Interviewer: The target is Defective in cullin neddylation protein 1 (DCN1) from Yarrowia lipolytica: MVRSDWRAQEIRRVMTFTGSKEKTARDALEKFDWNVEVAIDHILNTPQVDLSGASKVFDKYRNADSDEIDLDGTIQYITDLGLSLEEPTVLAVAMTAGSPSVGTFTRKPFVEGWAAIGGDTLPAQQKLCRSFAESMTSLNADFQKIYKFTYGFLLQEGQRVLPQETAVDYWRLLLTGKYEHLDKWLSFVTEKYKRNISRDAWNMLYEFMLFQAKDPSLESYDEDGAWPSVIDEYVEFLKE

The starting antibody Fv is: VH: QVQLQQSGPRLVRPSQTLSLTCAISGDSVSSNSAAWSWIRQSPSRGLEWLGRTYYRSKWYNDYAVSVKSRITVNPDTSRNQFTLQLNSVTPEDTALYYCARSTMITFGGIYFDYWGQGTLVTVSS VL: QSALTQPASVSGSPGQSITISCTGTSSDVGGYNYVSWYQQHPDKAPKVLLYEVSNRPSGVSSRFSGSKSGNTASLTISGLQAEDQADYHCSSYTSSSTYVFGGGTKLTVL

A model of the two together, with the target as the first chain:
């Protein structure tokens, strides 16, 4: 106890003014030679993302022999989030936590992704998952981000395009109850198109769904527009 | 359609290694939507899950505690198959052995939708 | 020796409904909604009937239904038919062993 009380006072002043934790305040003061005004300015102008909460959640589910959440840990984690393994909301979790592939998580993307949106505890993550589920009930901009993320998430190493069978499964997962003509689209893809799915085809289906919702008769559809050929072919299929 | 075709010996001597193969058609052993398991069945133990292999950016294995010290499950991507090795077998390892696929639309393989035909393996002198 | 307890046998007449129970613990059936049911005819591999307690895969008759209460899951077969005579196995996810199975139930159709 050789250090004086005035250092403790300075730490409390920084904490009070900035709302930071003691360690953050002390670290800034030590960095800037215990200049309170400079330390406060640094904290306020440097976004402080506390990673410790999300890191503790990761620790609960990680494999003890590695620093990864494997398939077993993923089952436990998704269950504790209150989600079914086969509901589309788990793709929002995968996007948020930067999952590298189905059924796995790695520490850095998981911790940084959750911390960035306030997922600092399991209950906070549960609440955020309810918000994800609500945002995924209709075709909107937030759901579009998850939809677009899914294509790259599903590609296997060395693939340039998504296998049709995989695309069909995930279109059913994502779009059931959201796109009125989903059965027609899937019939077109499996019975007539019969090709694997490019990223552009995947992404542009979403734009077409939004267009079709505003113009159900497709009377303003322009074959000379920026639609990929697969969508032109689909529109012709619909007119048959 | 996914089909699993098993092969391997039906008789193994005690203390030797049991080795079985499961060839996959209609899917890939490295599919990011599947996991590949070995399950055995005997009158005294019923169905018993032994272990699995699966690919998610890298290869993973999980093994049942009862056999963890003796089991290896290996993929073979060039032949689109996976194998069971069970070391140091005893007569208690006599069983009907199945390979099986776990289906996974999003996360986790928690039920077995396709099974091989089964291979009865007897461990006896 | 099975982790999950099933009755050894059950019987019913054509057209009746029967229920097969599967009792585990809070670490498996009670703790997770990842219970599956398999039908196994003589000399055949098991075939999945239900997953996640009550979900039917494509091609499985709506006569098969499932439920769970506490540590006990149930398979109900309505409108019993001769071809339903088989062994029935339950399974559950568990964090200690990944998968555990029941001992099996032989259904006899009279």
């Amino acid at each position: 106890m050789v250090r004086s009380d005035w250092r403790a006072q300075e730490i409390r002043r920084v904490m009070t003014f900035t709302g930071s934790k003691e360690k953050t305040a002390r670290d800034a003061l030590e960095k800037f030679d215990w200049n309170v005004e400079v330390a406060i300015d640094h904290i306020l102008n440097t976004p402080q993302v506390d990673l410790s909460g999300a890191s503790k959640v990761f620790d609960k589910y990680r494999n003890a022999d590695s620093d990864e959440i494997d398939l077993d840990g993923t089952i436990q984690y998704i269950t504790d989030l209150g989600l079914s393994l086969e509901e589309p909301t788990v793709l929002a979790v995968a996007m948020t936590a930067g999952s590298p592939s189905v059924g796995t998580f790695t520490r850095k993307p998981f911790v940084e992704g959750w911390a960035a949106i306030g997922g600092d505890t399991l209950p906070a993550q549960q609440k955020l998952c309810r918000s994800f589920a609500e945002s995924m009930t209709s075709l909107n901009a937030d759901f579009q981000k998850i939809y677009k993320f899914t294509y790259g998430f599903l590609l296997q190493e060395g693939q340039r395009v998504l296998p049709q069978e995989t695309a069909v499964d995930y279109w059913r997962l994502l779009l059931t109850g959201k796109y009125e003509h989903l059965d027609k689209w899937l019939s077109f893809v499996t019975e007539k198109y019969k090709r694997n799915i490019s990223r552009d085809a995947w992404n542009m289906l979403y734009e077409f769904m939004l267009f079709q919702a505003k113009d159900p008769s497709l009377e303003s559809y322009d074959e000379d527009g920026a639609w990929p050929s697969v969508i032109d072919e689909y529109v012709e299929f619909l007119k048959e | 359609q996914v089909q699993l075709q098993q092969s391997g010996p039906r008789l193994v001597r005690p203390s030797q290694t049991l080795s079985l193969t499961c060839a996959i058609s209609g899917d890939s052993v490295s599919s990011n939507s599947a996991a590949w398991s070995w399950i055995r069945q005997s009158p005294s133990r019923g169905l018993e899950w032994l272990g699995r292999t699966y690919y998610r950016s890298k290869w993973y294995n999980d093994y049942a505690v009862s056999v963890k010290s003796r089991i290896t499950v290996n993929p073979d991507t060039s032949r689109n198959q996976f194998t069971l090795q069970l070391n140091s077998v005893t007569p208690e390892d006599t069983a009907l052995y199945y390979c099986a696929r776990s289906t996974m639309i999003t996360f986790g393989g928690i039920y077995f939708d396709y099974w091989g035909q089964g291979t009865l393996v007897t461990v006896s002198s | 020796q099975s982790a999950l307890t099933q009755p050894a046998s059950v019987s019913g007449s054509p057209g009746q409904s029967i229920t097969i129970s599967c009792t585990g613990t809070s670490s498996d059936v009670g703790g997770y909604n990842y219970v599956s049911w398999y039908q196994q005819h003589p000399d055949k591999a098991p075939k999945v009937l239900l997953y996640e307690v009550s979900n039917r895969p494509s091609g499985v008759s709506s006569r098969f239904s499932g439920s769970k209460s506490g540590n006990t899951a149930s398979l109900t077969i309505s409108g019993l038919q001769a071809e339903d005579q088989a062994d029935y196995h339950c399974s559950s996810y568990t964090s200690s062993s990944t998968y555990v199975f029941g001992g099996g139930t032989k259904l006899t159709v009279l």

Designer: All structures and effects on binding here are computed, not measured.

Interviewer: Numbering each chain sequentially, with H: and L: for the antibody and no prefix for the target, what do H:Ser102→Glu and H:Thr103→Gly do?

Designer: The variant ranks higher and becomes the template. Neither CDR-H3 position holds a steady target contact before or after, so the effect may be indirect, perhaps through loop shape. Neighboring H:Met104 now reaches Val102.

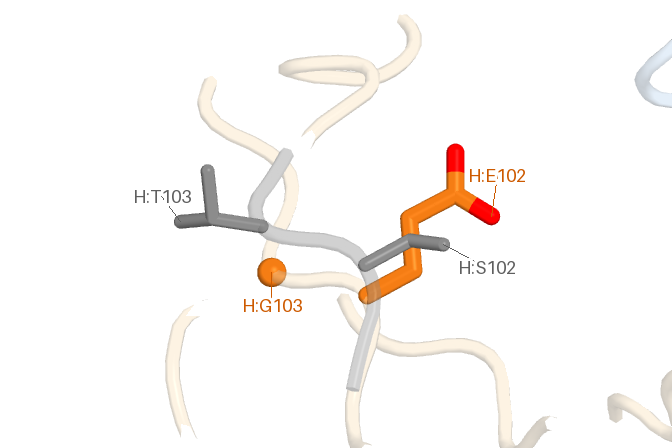
H:Ser102→Glu and H:Thr103→Gly, with old side chains gray and new ones orange; target residues, blue in close-ups, are too distant to appear. Each close-up shows one of several predicted models, with close polar atoms joined by dashes; only those that persist from model to model count as bonds in the text.

Interviewer: What about H:Glu102→Leu with H:Met104→Leu?

Designer: The pair is predicted to be neutral, so the template stays. H:Leu102 just brushes Leu71, while H:Leu104 keeps methionine's contact with Val102 but loses Leu71.

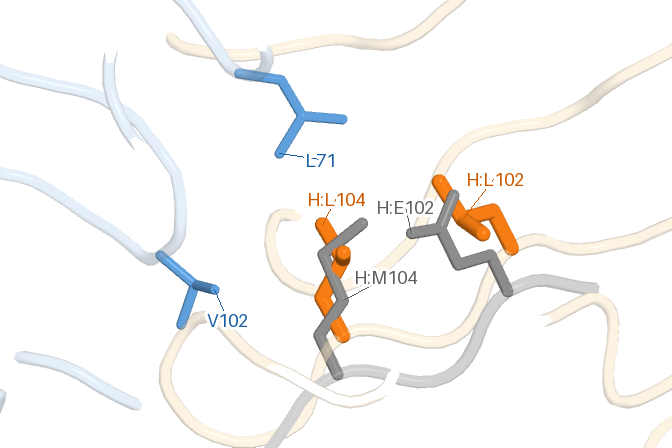
H:Glu102→Leu and H:Met104→Leu beside Leu71 and Val102.

Interviewer: And H:Glu102→Leu with H:Ile110→Leu?

Designer: This ranks slightly higher, and both substitutions carry forward. H:Leu102 again grazes Leu71, and H:Leu110, also in CDR-H3, lies against the hydrophobic Ile75 and Leu85 as isoleucine does. These contacts don't clearly explain the small gain.

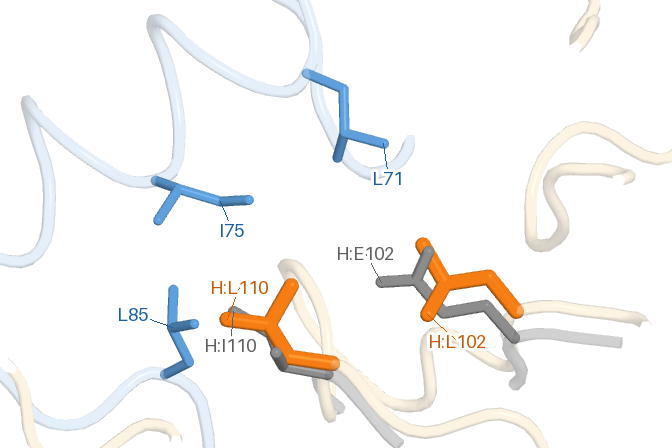
H:Glu102→Leu and H:Ile110→Leu with Leu71, Ile75 and Leu85.

Interviewer: How does H:Leu110→Phe fare?

Designer: It is predicted to bind more weakly, so leucine stays. The ring still meets Ile75 and Leu85, but H:Thr106 loses its hydrogen bonds to Tyr170 and the Leu85 backbone. The extra bulk may displace the loop.

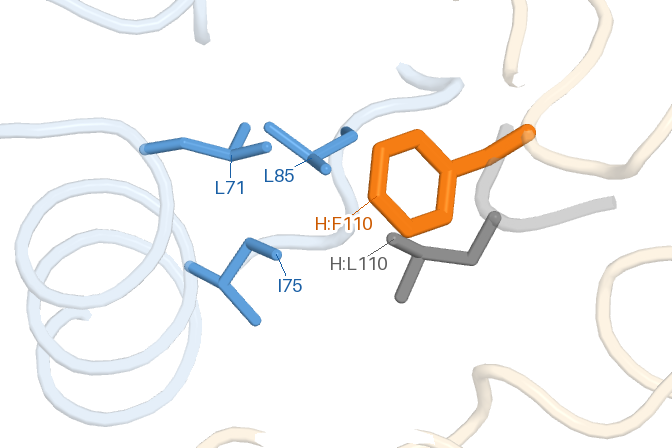
H:Leu110→Phe near Leu71, Ile75 and Leu85.

Interviewer: What happens with H:Ile105→Arg and H:Leu110→Ile?

Designer: The ranking hardly moves, and neither is kept. H:Ile105 rests against Tyr170, whereas arginine only skims that area and forms no salt bridge with nearby Asp169. Position 110 keeps its partners.

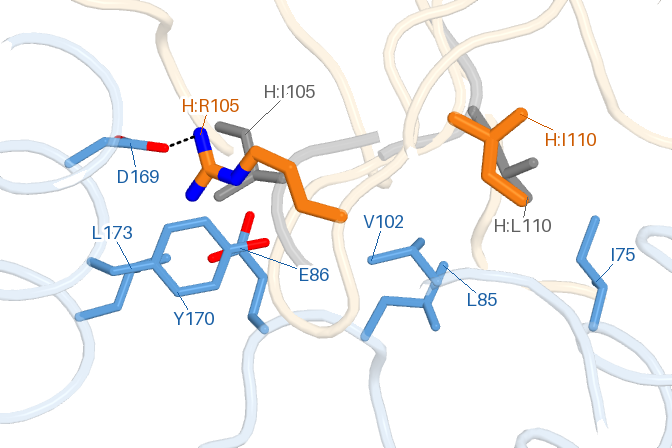
H:Ile105→Arg and H:Leu110→Ile with Ile75, Leu85, Asp169, Tyr170 and Leu173.

Interviewer: And H:Met104→Trp with H:Leu110→Ile?

Designer: The calculation disfavors them, and the template stands. Tryptophan adds Ile75 and Gly103 to methionine's partners, Leu71 and Val102, but H:Ile105 leaves Tyr170 and H:Thr106 loses its hydrogen bonds. Since position 110 keeps its contacts, crowding by the indole is plausible, though that substitution isn't isolated.

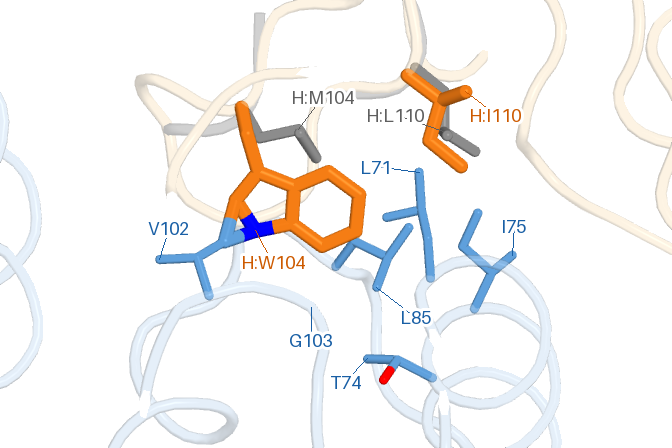
H:Met104→Trp and H:Leu110→Ile among Leu71, Ile75, Leu85, Val102 and Gly103.

Interviewer: What of H:Ile105→Pro with H:Leu110→Ile?

Designer: They are predicted to be neutral and are left behind. Proline trades packing against Tyr170 for a hydrogen bond from its own backbone, and H:Ile110 still meets Ile75 and Leu85. H:Thr106 loses its bond to Leu85 here too, which suggests that bond is dispensable.

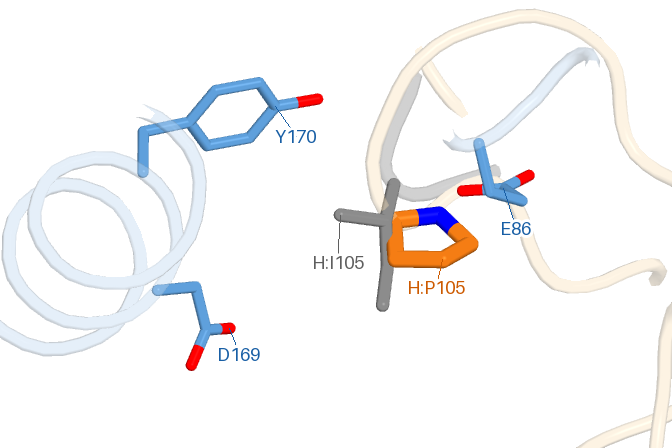
H:Ile105→Pro beside Glu86, Asp169 and Tyr170.

Interviewer: Suppose H:Ser33→Tyr, H:Asp62→Lys, H:Phe107→Met and L:Glu52→Gln come together?

Designer: That variant ranks lower and is dropped. H:Phe107 occupies a largely hydrophobic pocket that includes Ile78, Val90, Phe105 and Phe153, but in this altered pose methionine lies outside it, against Asp169, Tyr170 and Leu173. H:Tyr33 gains contacts around Leu154, H:Lys62 removes a like-charge pairing with Asp70 and Asp72, and L:Gln52 replaces one with a hydrogen bond to Glu86. Leaving the pocket may outweigh all that, but no single substitution can be blamed.

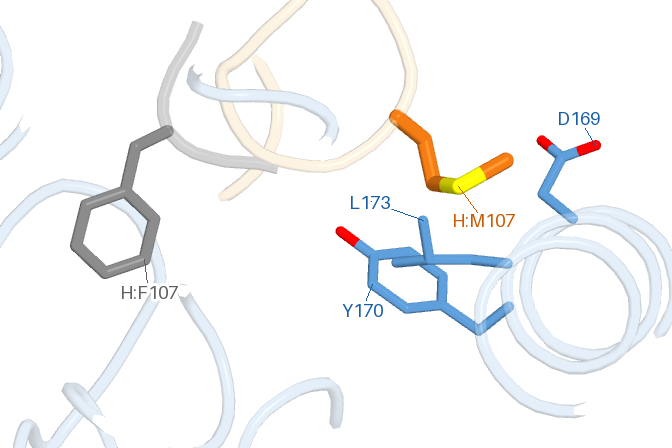
H:Phe107→Met near Asp169, Tyr170 and Leu173, with the old binder overlaid on the new pose.

Interviewer: How about H:Ser33→Ile, H:Gly103→Lys and H:Phe107→Met?

Designer: This variant is predicted to bind slightly more tightly and becomes the template. From positions previously without steady contacts, H:Ile33 in CDR-H1 meets Thr166 and H:Lys103 forms a salt bridge with Asp169. Methionine now sits in the pocket, so a flexible hydrophobic side chain appears able to replace the ring. The individual contributions can't be separated.

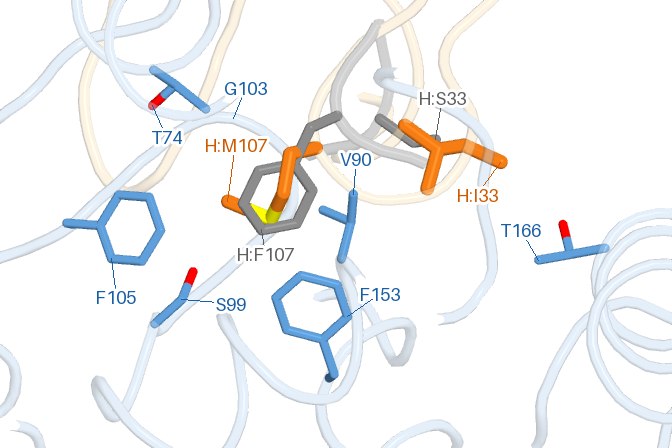
H:Phe107→Met and H:Ser33→Ile with Thr74, Val90, Phe105, Phe153 and Thr166.

Interviewer: What do H:Asp62→Lys and L:Thr94→Asp do?

Designer: They rank about level with the template, which stays. The framework lysine removes the like-charge pairing but only grazes Asp72, and L:Asp94 gains just a faint contact with Gln76. Meanwhile H:Lys58 loses its salt bridge to Glu68, possibly offsetting any benefit.

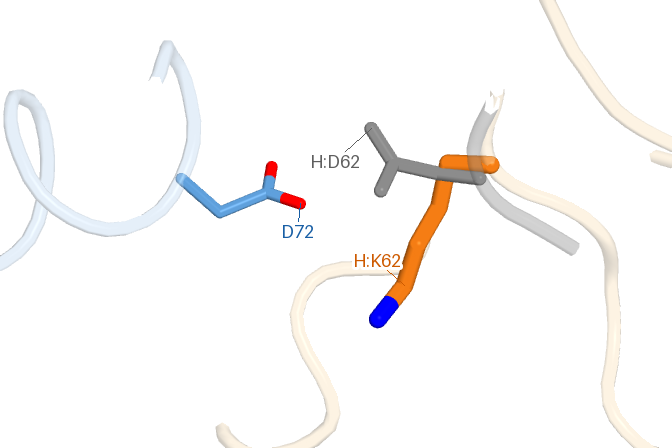
H:Asp62→Lys beside Asp72.

Interviewer: And H:Ile33→Tyr with H:Asp62→Lys?

Designer: The calculation is indifferent, so neither carries forward. Tyrosine keeps Thr166 and adds hydrogen bonds to Gln159 and the Leu154 backbone, but H:Asn32 loses its bonds to the Leu154 and Leu155 backbones. That looks like an even trade, with H:Lys62 again scarcely reaching Asp72.

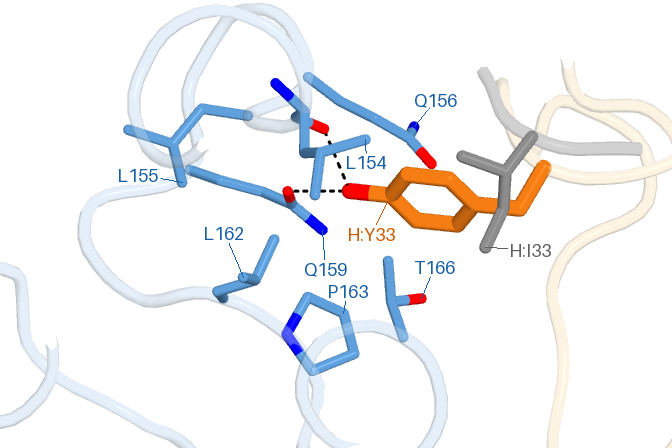
H:Ile33→Tyr among Leu154, Gln156, Gln159, Pro163 and Thr166.

Interviewer: What about H:Asp62→Lys with L:Gly31→Arg and L:Ser36→His?

Designer: The set is predicted to be neutral, leaving the template unchanged. In CDR-L1, L:Arg31 gains a salt bridge to Asp80, while position 36 stays out of steady contact. H:Lys62 behaves as before, and the H:Lys58 bridge to Glu68 is lost, so the changes may cancel.

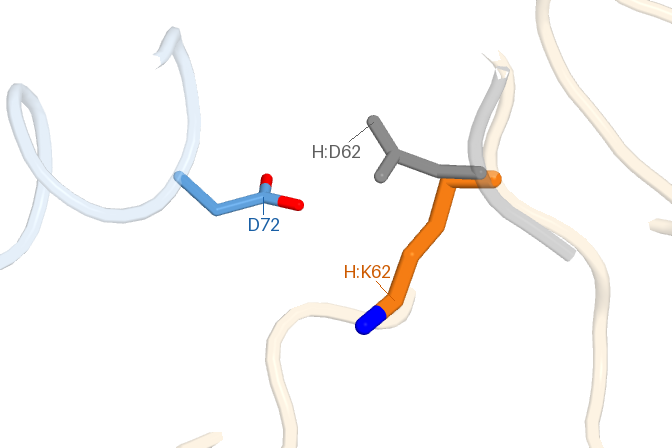
H:Asp62→Lys next to Asp72.

Interviewer: How does H:Thr106→Gly fare?

Designer: It is predicted to be beneficial and joins the template. Glycine gives up threonine's packing against Val90, Leu91 and Leu173 and its bond to Leu85, but keeps the backbone hydrogen bond to Tyr170. H:Met107 now bonds backbone to backbone with Leu85. A smaller, more flexible residue may let the loop settle better at the pocket.

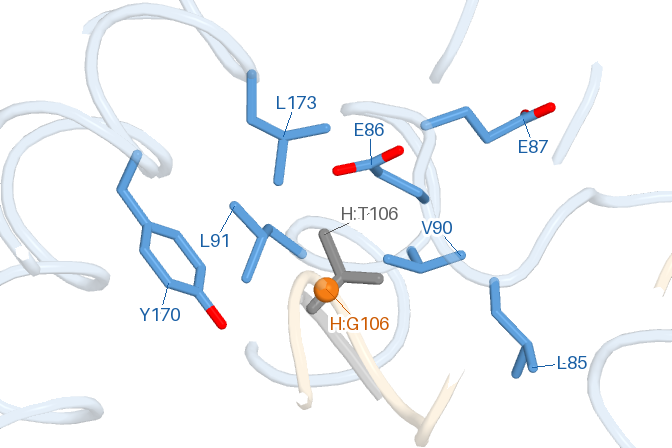
H:Thr106→Gly with Leu85, Val90, Leu91, Tyr170 and Leu173.

Interviewer: And H:Ile105→Tyr with L:Tyr93→Ser?

Designer: The pair is predicted to be deleterious and isn't kept. H:Tyr105 exchanges isoleucine's contacts with Glu86 and Tyr170 for hydrogen bonds to the Asp169 and Leu173 backbones, and H:Met107 loses its bond to Leu85. In CDR-L3, serine forfeits tyrosine's packing against Ile75 and its hydrogen bonds to Gln76 and the Asp72 backbone. Either substitution could be responsible.

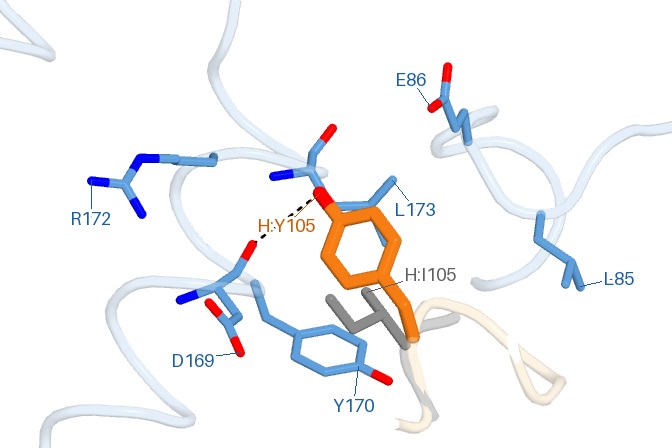
H:Ile105→Tyr near Glu86, Asp169, Tyr170 and Leu173.

Interviewer: Which design ranks highest overall?

Designer: The one carrying H:Ser33→Ile, H:Ser102→Leu, H:Thr103→Lys, H:Thr106→Gly, H:Phe107→Met and H:Ile110→Leu. It ranks far higher than the start, with a confidently predicted interface: VH: QVQLQQSGPRLVRPSQTLSLTCAISGDSVSSNIAAWSWIRQSPSRGLEWLGRTYYRSKWYNDYAVSVKSRITVNPDTSRNQFTLQLNSVTPEDTALYYCARLKMIGMGGLYFDYWGQGTLVTVSS VL: QSALTQPASVSGSPGQSITISCTGTSSDVGGYNYVSWYQQHPDKAPKVLLYEVSNRPSGVSSRFSGSKSGNTASLTISGLQAEDQADYHCSSYTSSSTYVFGGGTKLTVL

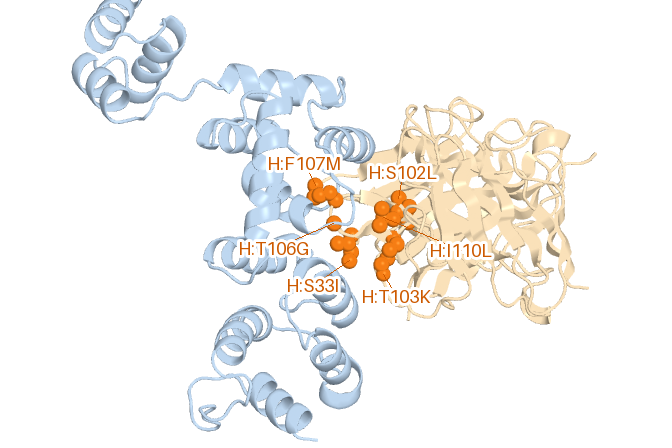
The whole final complex, with the target pale blue, the binder pale orange and side chains that differ from the start as orange spheres.

Interviewer: What does this target want from a binder?

Designer: The predictions favor a CDR-H3 that places a hydrophobic side chain, methionine or phenylalanine at H:107, in the pocket by Val90, Phe105 and Phe153. Glycine beside it at H:106 is the one gain traced to a single substitution. Medium-sized hydrophobic residues suit H:104, against Leu71 and Val102, and H:110, against Leu85, while H:105 appears more permissive.

Around that core, the favored design pairs H:Lys103, H:Arg52 and H:Lys58 with the acidic Asp169, Asp72 and Glu68. It also keeps H:Asn32 bonded to the target backbone, and L:Tyr34 and L:Tyr93 along the helix bearing Ile75.

The calculation disfavors phenylalanine at H:110, along with combinations that put tryptophan at H:104, move H:107 out of its pocket, or pair H:Tyr105 with the loss of L:Tyr93. Extra contacts at the rim bring no predicted gain in variants that also lose existing ones.